# Recognition of a Kaiserbacteria toxin by a nanobody

The target was a toxin from Candidatus Kaiserbacteria, possibly a single domain of the full protein.

Target sequence: MRWPFTGLRIEWSEEKNLKLIRARGVSFDDVVRAIEEDQFIDLIPHWDERKYSHQKAIVVLLNGYIHVVPCVVDKEKVFFKTIFPSRKIAQKYLSNS

Starting nanobody: QVQLQESGGGLVQPGGSLRLSCAASGSTTNKGIFGWYRQPPGKQREWVATILNPDMTYYADSVKGRFAISRDNAKNTVYLQMNDLKPEDTAVYYCNAFDLGGTSWGQGTQVTVSS

Modelled complex:
């Protein structure tokens, strides 16, 4: 799938970014690189649509593993909230017939 | 836990081809998210390819156009077809699976590309 937010600024909290590096060995810079390298998978609505109806989630491969990046999008920017590996989202891609 | 067994490694000349196999067993399904990783001599392990389902495949830039990951659900086996091999492809190749039970790794198979 093609990245749909071409032309918007990508922003994040650098404090959060540093916590992610320490705790999980991933960064928001890794997400940007994954988008540039065609490792963006999907854009989905936030799973709690009643509470976060205007938030979306980026699904991306980081080091070959599915990660989810909740984000807030406005006219000027995409703000990355966090990064986590997700079994729940990964289950959508398990071939189960 | 899924158990994984790699095979198909060996010595090959530059420009040659190999097909690696990863047989899976012990899974509650015949399928999961499968990937190939490699560890070149003296380097950290790096991602090579991932298959999410039969039609969704992803590759590291260094192998795009040369490598193809695929899956045979009847045999519960994942393949890595490696074409146009180069000396920098020399590494131990590992199969990886993610399913509901967690993450599993195989023991690795050596691929050596040398003239």

The toxin's site combined hydrophobic and aromatic residues (Ile41, Leu61, Tyr65, Ile66, Tyr93, Leu94) with an acidic edge at Glu37 and Asp38 and a helix bearing Arg87, Lys88 and Gln91. Residues are numbered sequentially along each chain, not by an antibody convention.

All structures and effects on binding were computed, not measured. Each mutant was made from the working design, the best nanobody up to that point, and compared with it.

## 1. Position 58

With tyrosine 58 mutated to lysine, the predicted complex seemed more loosely bound. The CDR2 tyrosine had rested on the toxin's Ile41 and Leu61, and the mutant could not be placed reliably. A broad ring probably covered this hydrophobic patch more dependably than a flexible, charged chain.

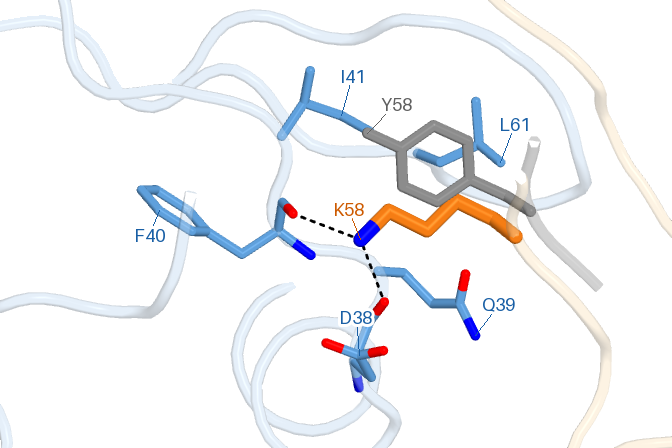
Tyrosine 58 to lysine near the toxin's Ile41 and Leu61, with the old side chain gray, the new one orange and target residues blue. Only one of the repeated predictions is pictured each time, with dashes for its possible hydrogen bonds; only those that persist from model to model count as bonds in the text.

## 2. Positions 53, 54 and 58

Mutating asparagine 53 to glutamine, proline 54 to lysine and tyrosine 58 to aspartate was predicted to make the nanobody far less potent at binding. No dependable pose emerged. The first two residues had made little or no contact, so suspicion fell on the short, charged aspartate facing the toxin's Ile41 and Leu61.

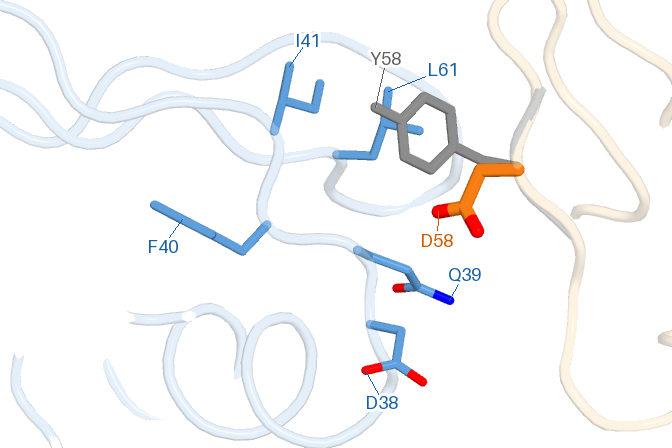
Tyrosine 58 to aspartate, laid onto the earlier pose near the toxin's Ile41 and Leu61.

## 3. Position 102

The model estimated that glycine 102 to serine boosted binding. The serine made no steady contact, but its CDR3 neighbours shifted: Asp99 settled against the toxin's Tyr65 and Arg87, while Phe98 and Leu100 lost some packing. In CDR2, Asn53 gained a hydrogen bond to the toxin's Tyr93 backbone. Replacing a flexible glycine may have favoured a different loop conformation. The mutant became the working design.

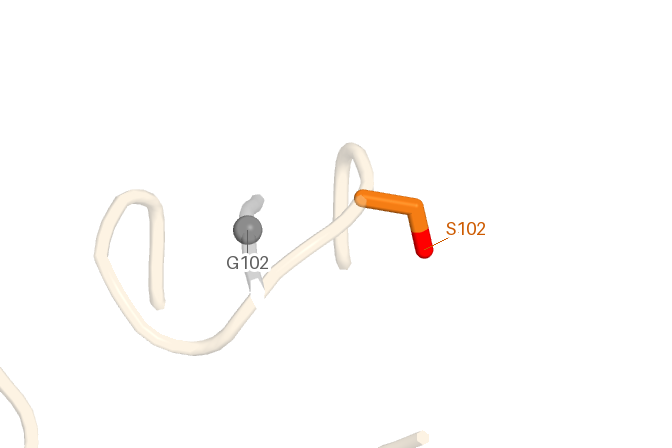
Glycine 102 to serine, with the old binder laid onto the new pose and no target residue close enough to draw.

## 4. Positions 98, 100 and 103

The mutant combining phenylalanine 98 to tyrosine, leucine 100 to glutamate and threonine 103 to aspartate was judged better in predicted binding. Tyr98 still lay against the toxin's Tyr65, and its added hydroxyl allowed hydrogen bonds to the backbone of Gly64 and Ile66. Glu100 reached the toxin's Lys88 and Gln91.

Asp103, replacing an unengaged threonine, formed a salt bridge with the toxin's Arg87 and a hydrogen bond to Tyr65, as did the nanobody's Asn96 with the latter. Asp99 lost its packing and Thr50 a hydrogen bond. Acidic residues plausibly suited the basic helix, although no mutation could be credited alone. All three were kept.

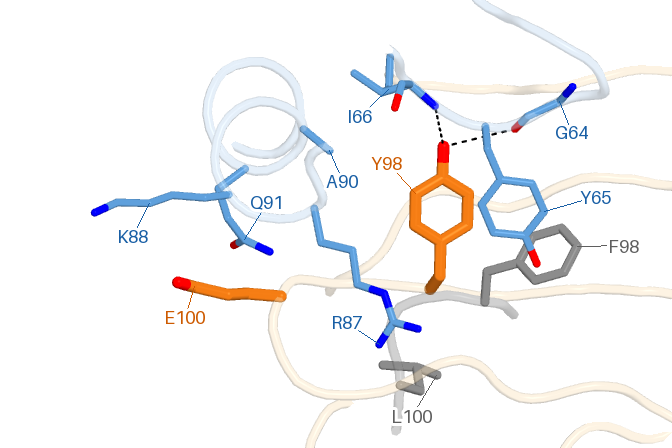
Phenylalanine 98 to tyrosine and leucine 100 to glutamate beside the toxin's Gly64, Tyr65, Ile66, Lys88 and Gln91.

## 5. Position 56

Given methionine 56 to leucine, predicted binding dropped sharply. The methionine had leaned on the toxin's Tyr93, and the mutant found no reliable pose. Leucine is also hydrophobic, but being shorter and branched, it may have fitted that ring poorly.

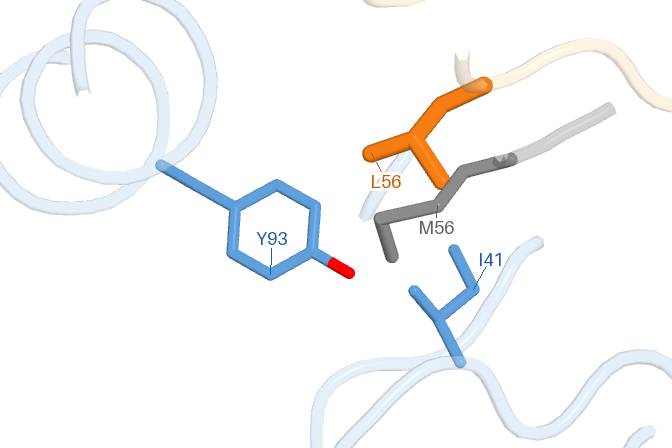
Methionine 56 to leucine near the toxin's Ile41 and Tyr93.

## 6. Position 33

The isoleucine 33 to arginine mutant was expected to bind less tightly. This CDR1 residue exchanged nonpolar contacts with the toxin's Ala90 and Leu94 for contact with Tyr65 and a hydrogen bond to the Gly64 backbone. The nanobody's Tyr98 lost both its backbone partners, suggesting that the long arginine had intruded on them.

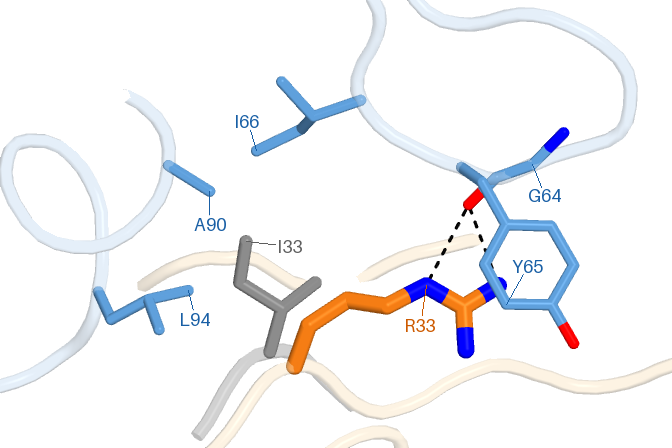
Isoleucine 33 to arginine among the toxin's Gly64, Tyr65, Ala90 and Leu94.

## 7. Positions 50, 100 and 103

With threonine 50 mutated to leucine, glutamate 100 to leucine and aspartate 103 to tyrosine, the modelled complex seemed much looser. Its pose was uncertain. Two acids facing the toxin's basic helix were gone, including the partner of Arg87, and a larger residue faced its Leu61. Either change could have contributed.

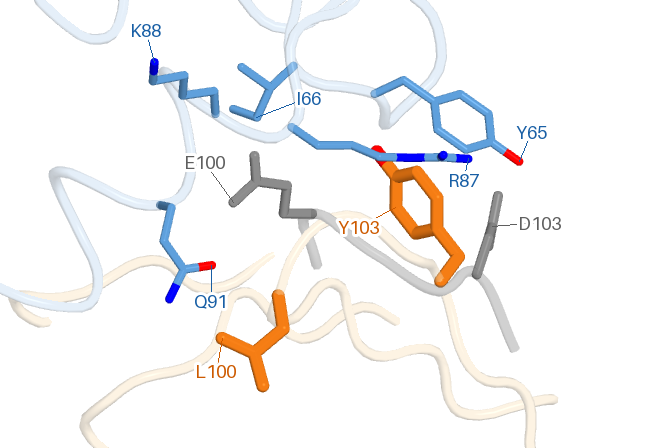
Aspartate 103 to tyrosine and glutamate 100 to leucine near the toxin's Tyr65, Arg87, Lys88 and Gln91.

## 8. Positions 98, 100 and 101

Mutating tyrosine 98 to asparagine, glutamate 100 to proline and glycine 101 to proline was predicted to render the nanobody less potent. All three new residues engaged the toxin's Arg87, but the hydrogen bonds to its Gly64 and Ile66 disappeared, as did that between the nanobody's Asn96 and the toxin's Tyr65. The new contacts apparently did not compensate.

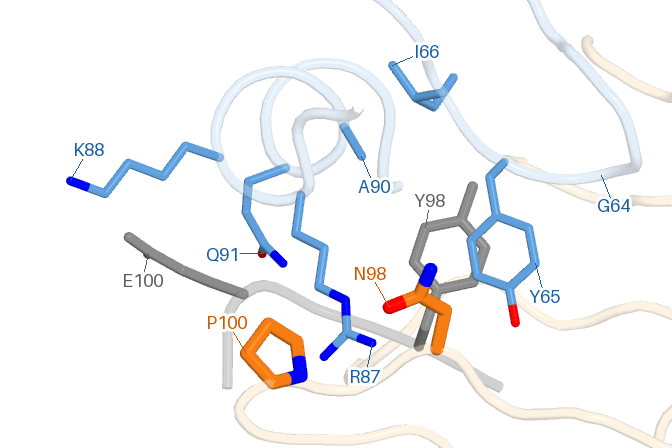
Tyrosine 98 to asparagine and glutamate 100 to proline near the toxin's Gly64, Ile66 and Arg87.

## 9. Position 58

The model estimated that tyrosine 58 to lysine, now in the remodelled CDR3 background, greatly diminished binding. The ring had covered the toxin's Gln39, Ile41 and Leu61, and the mutant again lacked a trustworthy pose. The additional CDR3 contacts apparently could not offset its loss.

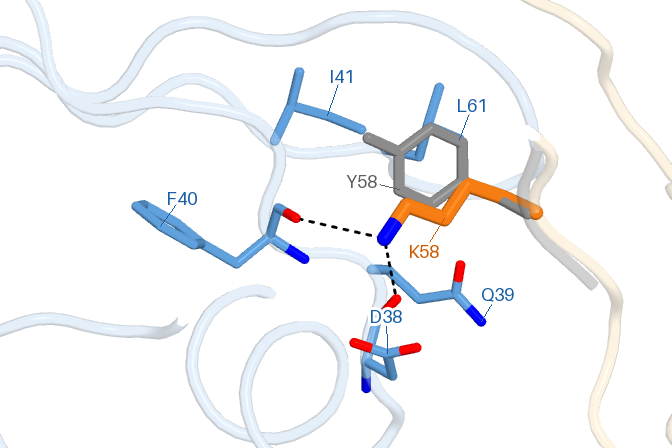
Tyrosine 58 to lysine beside the toxin's Gln39, Ile41 and Leu61.

## 10. Positions 50, 52 and 100

The mutant carrying threonine 50 to aspartate, leucine 52 to alanine and glutamate 100 to glycine was judged far worse in computed binding. It could not be positioned with confidence. Alanine probably left a gap where Leu52 had met the toxin's Ile41, Ile66 and Tyr93. Aspartate also brought charge towards the toxin's Leu61, and glycine offered its helix no side chain.

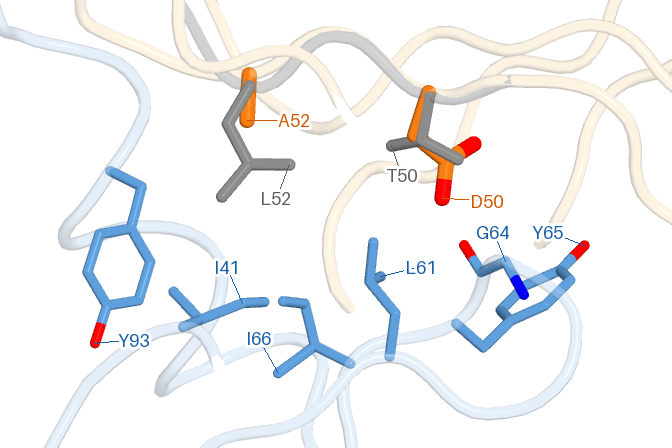
Leucine 52 to alanine and threonine 50 to aspartate, laid onto the earlier pose near the toxin's Ile41, Leu61, Ile66 and Tyr93.

## 11. Positions 33, 96 and 102

Given isoleucine 33 to phenylalanine, asparagine 96 to tyrosine and serine 102 to tryptophan, predicted binding fell steeply. No convincing arrangement was found. The original residues had touched the toxin's Ala90 and Leu94, Tyr65, and Arg87, respectively, and three aromatic rings may have overcrowded these positions.

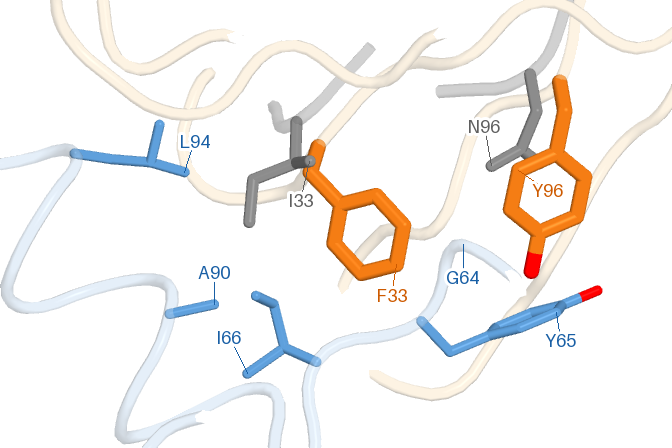
Isoleucine 33 to phenylalanine and asparagine 96 to tyrosine near the toxin's Tyr65, Ala90 and Leu94.

## 12. Positions 55, 56 and 99

The mutant with aspartate 55 to arginine, methionine 56 to leucine and aspartate 99 to asparagine was expected to bind far less tightly. Its placement was unresolved. Neither aspartate had been much involved, and Leu56, which alone had been costly opposite the toxin's Tyr93, was the likeliest cause.

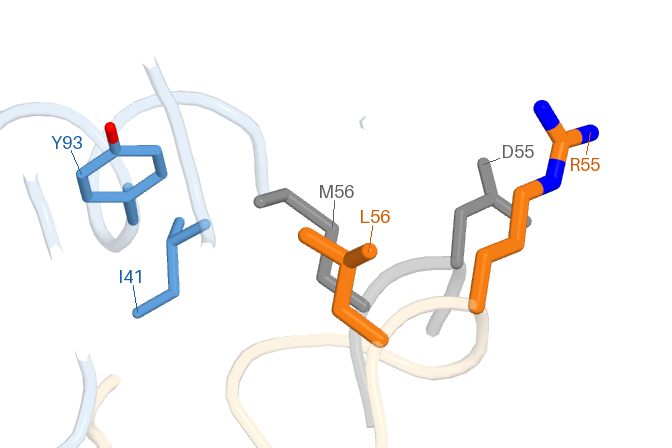
Methionine 56 to leucine and aspartate 55 to arginine, with the toxin's Ile41 and Tyr93.

## 13. Positions 32, 56 and 100

With glycine 32 mutated to tyrosine, methionine 56 to leucine and glutamate 100 to alanine, the predicted complex seemed far more loosely bound. It had no settled pose. Alanine removed the side chain that had reached the toxin's Lys88 and Gln91, but Leu56 again obscured any effect of its companions.

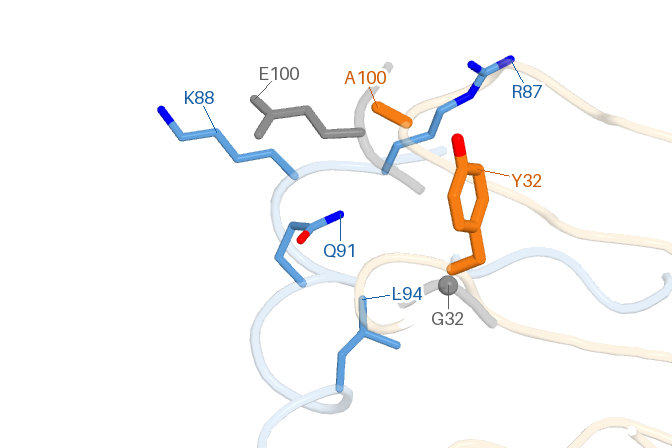
Glutamate 100 to alanine and glycine 32 to tyrosine, laid onto the earlier pose near the toxin's Lys88, Gln91 and Leu94.

## 14. Positions 32, 54 and 55

Mutating glycine 32 to tyrosine, proline 54 to glutamate and aspartate 55 to arginine was predicted to make the nanobody more potent. Tyr32 only grazed the toxin's Leu94, as glycine had, and the other positions remained unengaged, so the contacts did not explain the gain. The mutant became the working design.

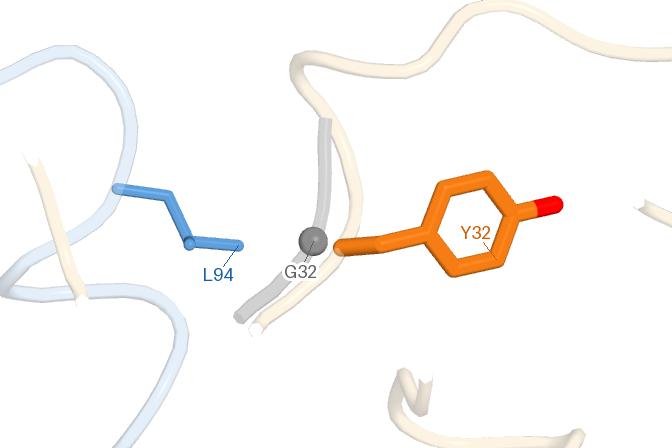
Glycine 32 to tyrosine near the toxin's Leu94.

## 15. Positions 53, 58 and 98

The model estimated that asparagine 53 to tyrosine, tyrosine 58 to methionine and tyrosine 98 to glutamate severely diminished binding. No reliable pose remained. The mutant replaced both the hydrogen-bond partner of the toxin's Tyr93 and the rings against its Leu61 and Tyr65, so the loss could not be localised.

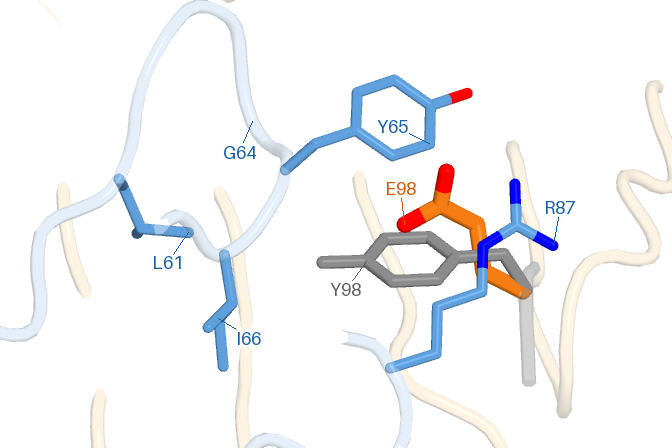
Tyrosine 98 to glutamate, laid onto the earlier pose near the toxin's Gly64, Tyr65, Ile66 and Arg87.

## 16. Positions 30, 58 and 99

The mutant combining asparagine 30 to histidine, tyrosine 58 to lysine and aspartate 99 to asparagine was judged about equivalent in predicted binding. Here Lys58 lay along the toxin's Ile41 and Leu61 and formed a salt bridge and a backbone hydrogen bond with Asp38, perhaps compensating for the ring. His30 and Asn99 stayed peripheral, leaving it unclear why lysine was tolerated in this background. The working design was retained.

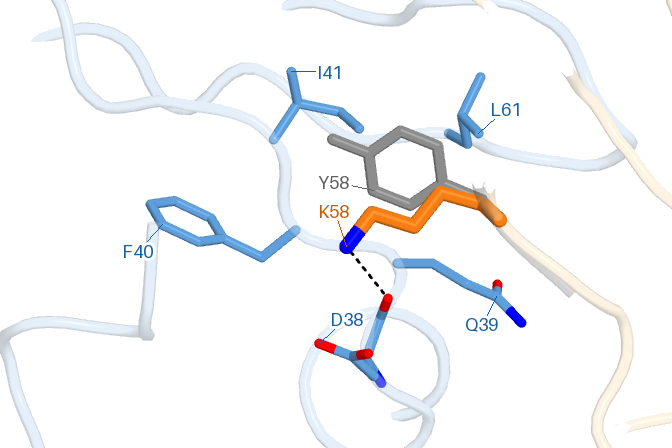
Tyrosine 58 to lysine beside the toxin's Asp38, Ile41 and Leu61.

## 17. Positions 30, 59 and 98

Given asparagine 30 to aspartate, tyrosine 59 to arginine and tyrosine 98 to proline, computed binding dropped greatly. Pro98 still touched the toxin's Tyr65 but could not donate a hydrogen bond to Gly64 or Ile66. The nanobody also lost hydrogen bonds from positions 59, 102 and 103 to the toxin's Gln39, Arg87 and Tyr65, respectively. Proline may have distorted CDR3, though its effect was not isolated.

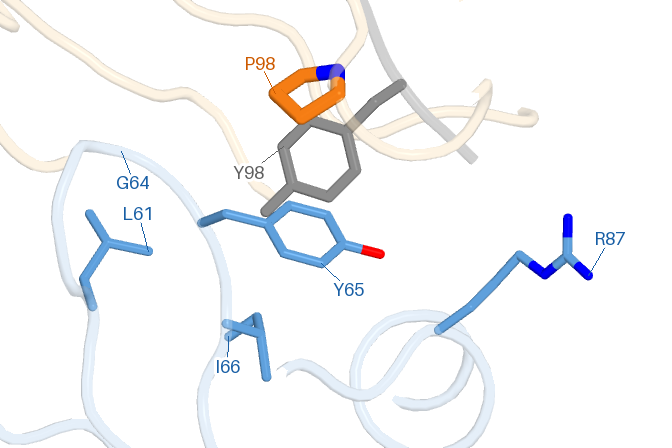
Tyrosine 98 to proline near the toxin's Gly64, Tyr65, Ile66 and Arg87.

## 18. Position 101

The glycine 101 to aspartate mutant was expected to bind about as well as the working design, and was not adopted. Both residues only brushed the toxin's Arg87. A nearby opposite charge apparently added little without the geometry for a salt bridge.

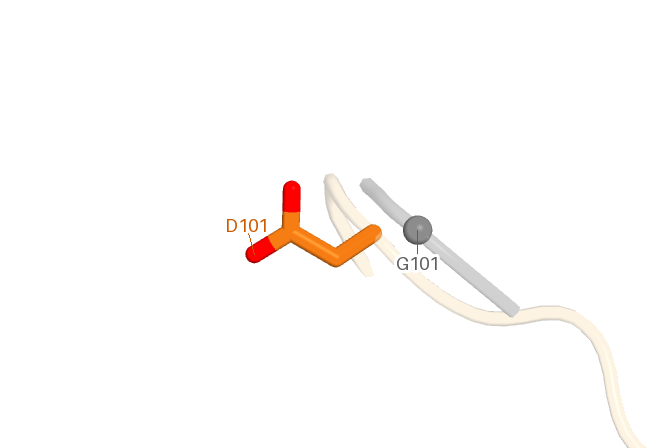
Glycine 101 to aspartate, with no target residue close enough to draw.

## 19. Position 50

With threonine 50 mutated to tyrosine, the modelled complex seemed much more loosely bound. The small threonine had fitted against the toxin's Leu61, whereas the mutant could not be placed reliably. There was probably no room for a ring.

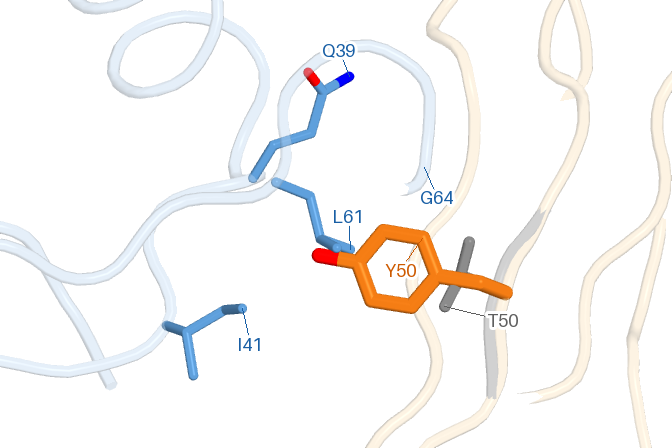
Threonine 50 to tyrosine, laid onto the earlier pose near the toxin's Leu61 and Gly64.

## What the predictions favoured

Mutant 14 was the best design overall, with a confidently modelled interface and far better predicted binding than the starting nanobody. Its new residues were Tyr32, Glu54, Arg55, Tyr98, Glu100, Ser102 and Asp103.

Final nanobody: QVQLQESGGGLVQPGGSLRLSCAASGSTTNKYIFGWYRQPPGKQREWVATILNERMTYYADSVKGRFAISRDNAKNTVYLQMNDLKPEDTAVYYCNAYDEGSDSWGQGTQVTVSS

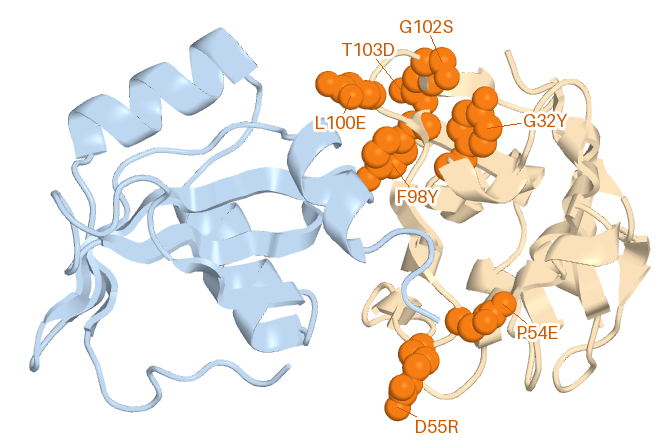
The final complex, with the toxin pale blue, the nanobody pale orange and mutated side chains as orange spheres.

Over the toxin's hydrophobic surface, the predictions favoured closely fitted side chains: compact Ile33 and Thr50, aliphatic Leu52, flexible Met56 against the toxin's Tyr93, and aromatic Tyr58 over its Ile41 and Leu61. The nanobody's framework residues Tyr37, Trp47 and Lys64 supplied further contacts but were never varied.

In CDR3, the favoured combination was Tyr98 for the toxin's exposed Gly64 and Ile66 backbone, Ser102 within the loop, and acidic Glu100 and Asp103 facing the toxin's helix, with Asp103 engaging both Arg87 and Tyr65.

The predictions argued against bulk at position 50, arginine at 33 and leucine at 56. Lysine at 58 was tolerated in just one background, and every mutant that replaced Tyr98 fared worse, although each carried other mutations too.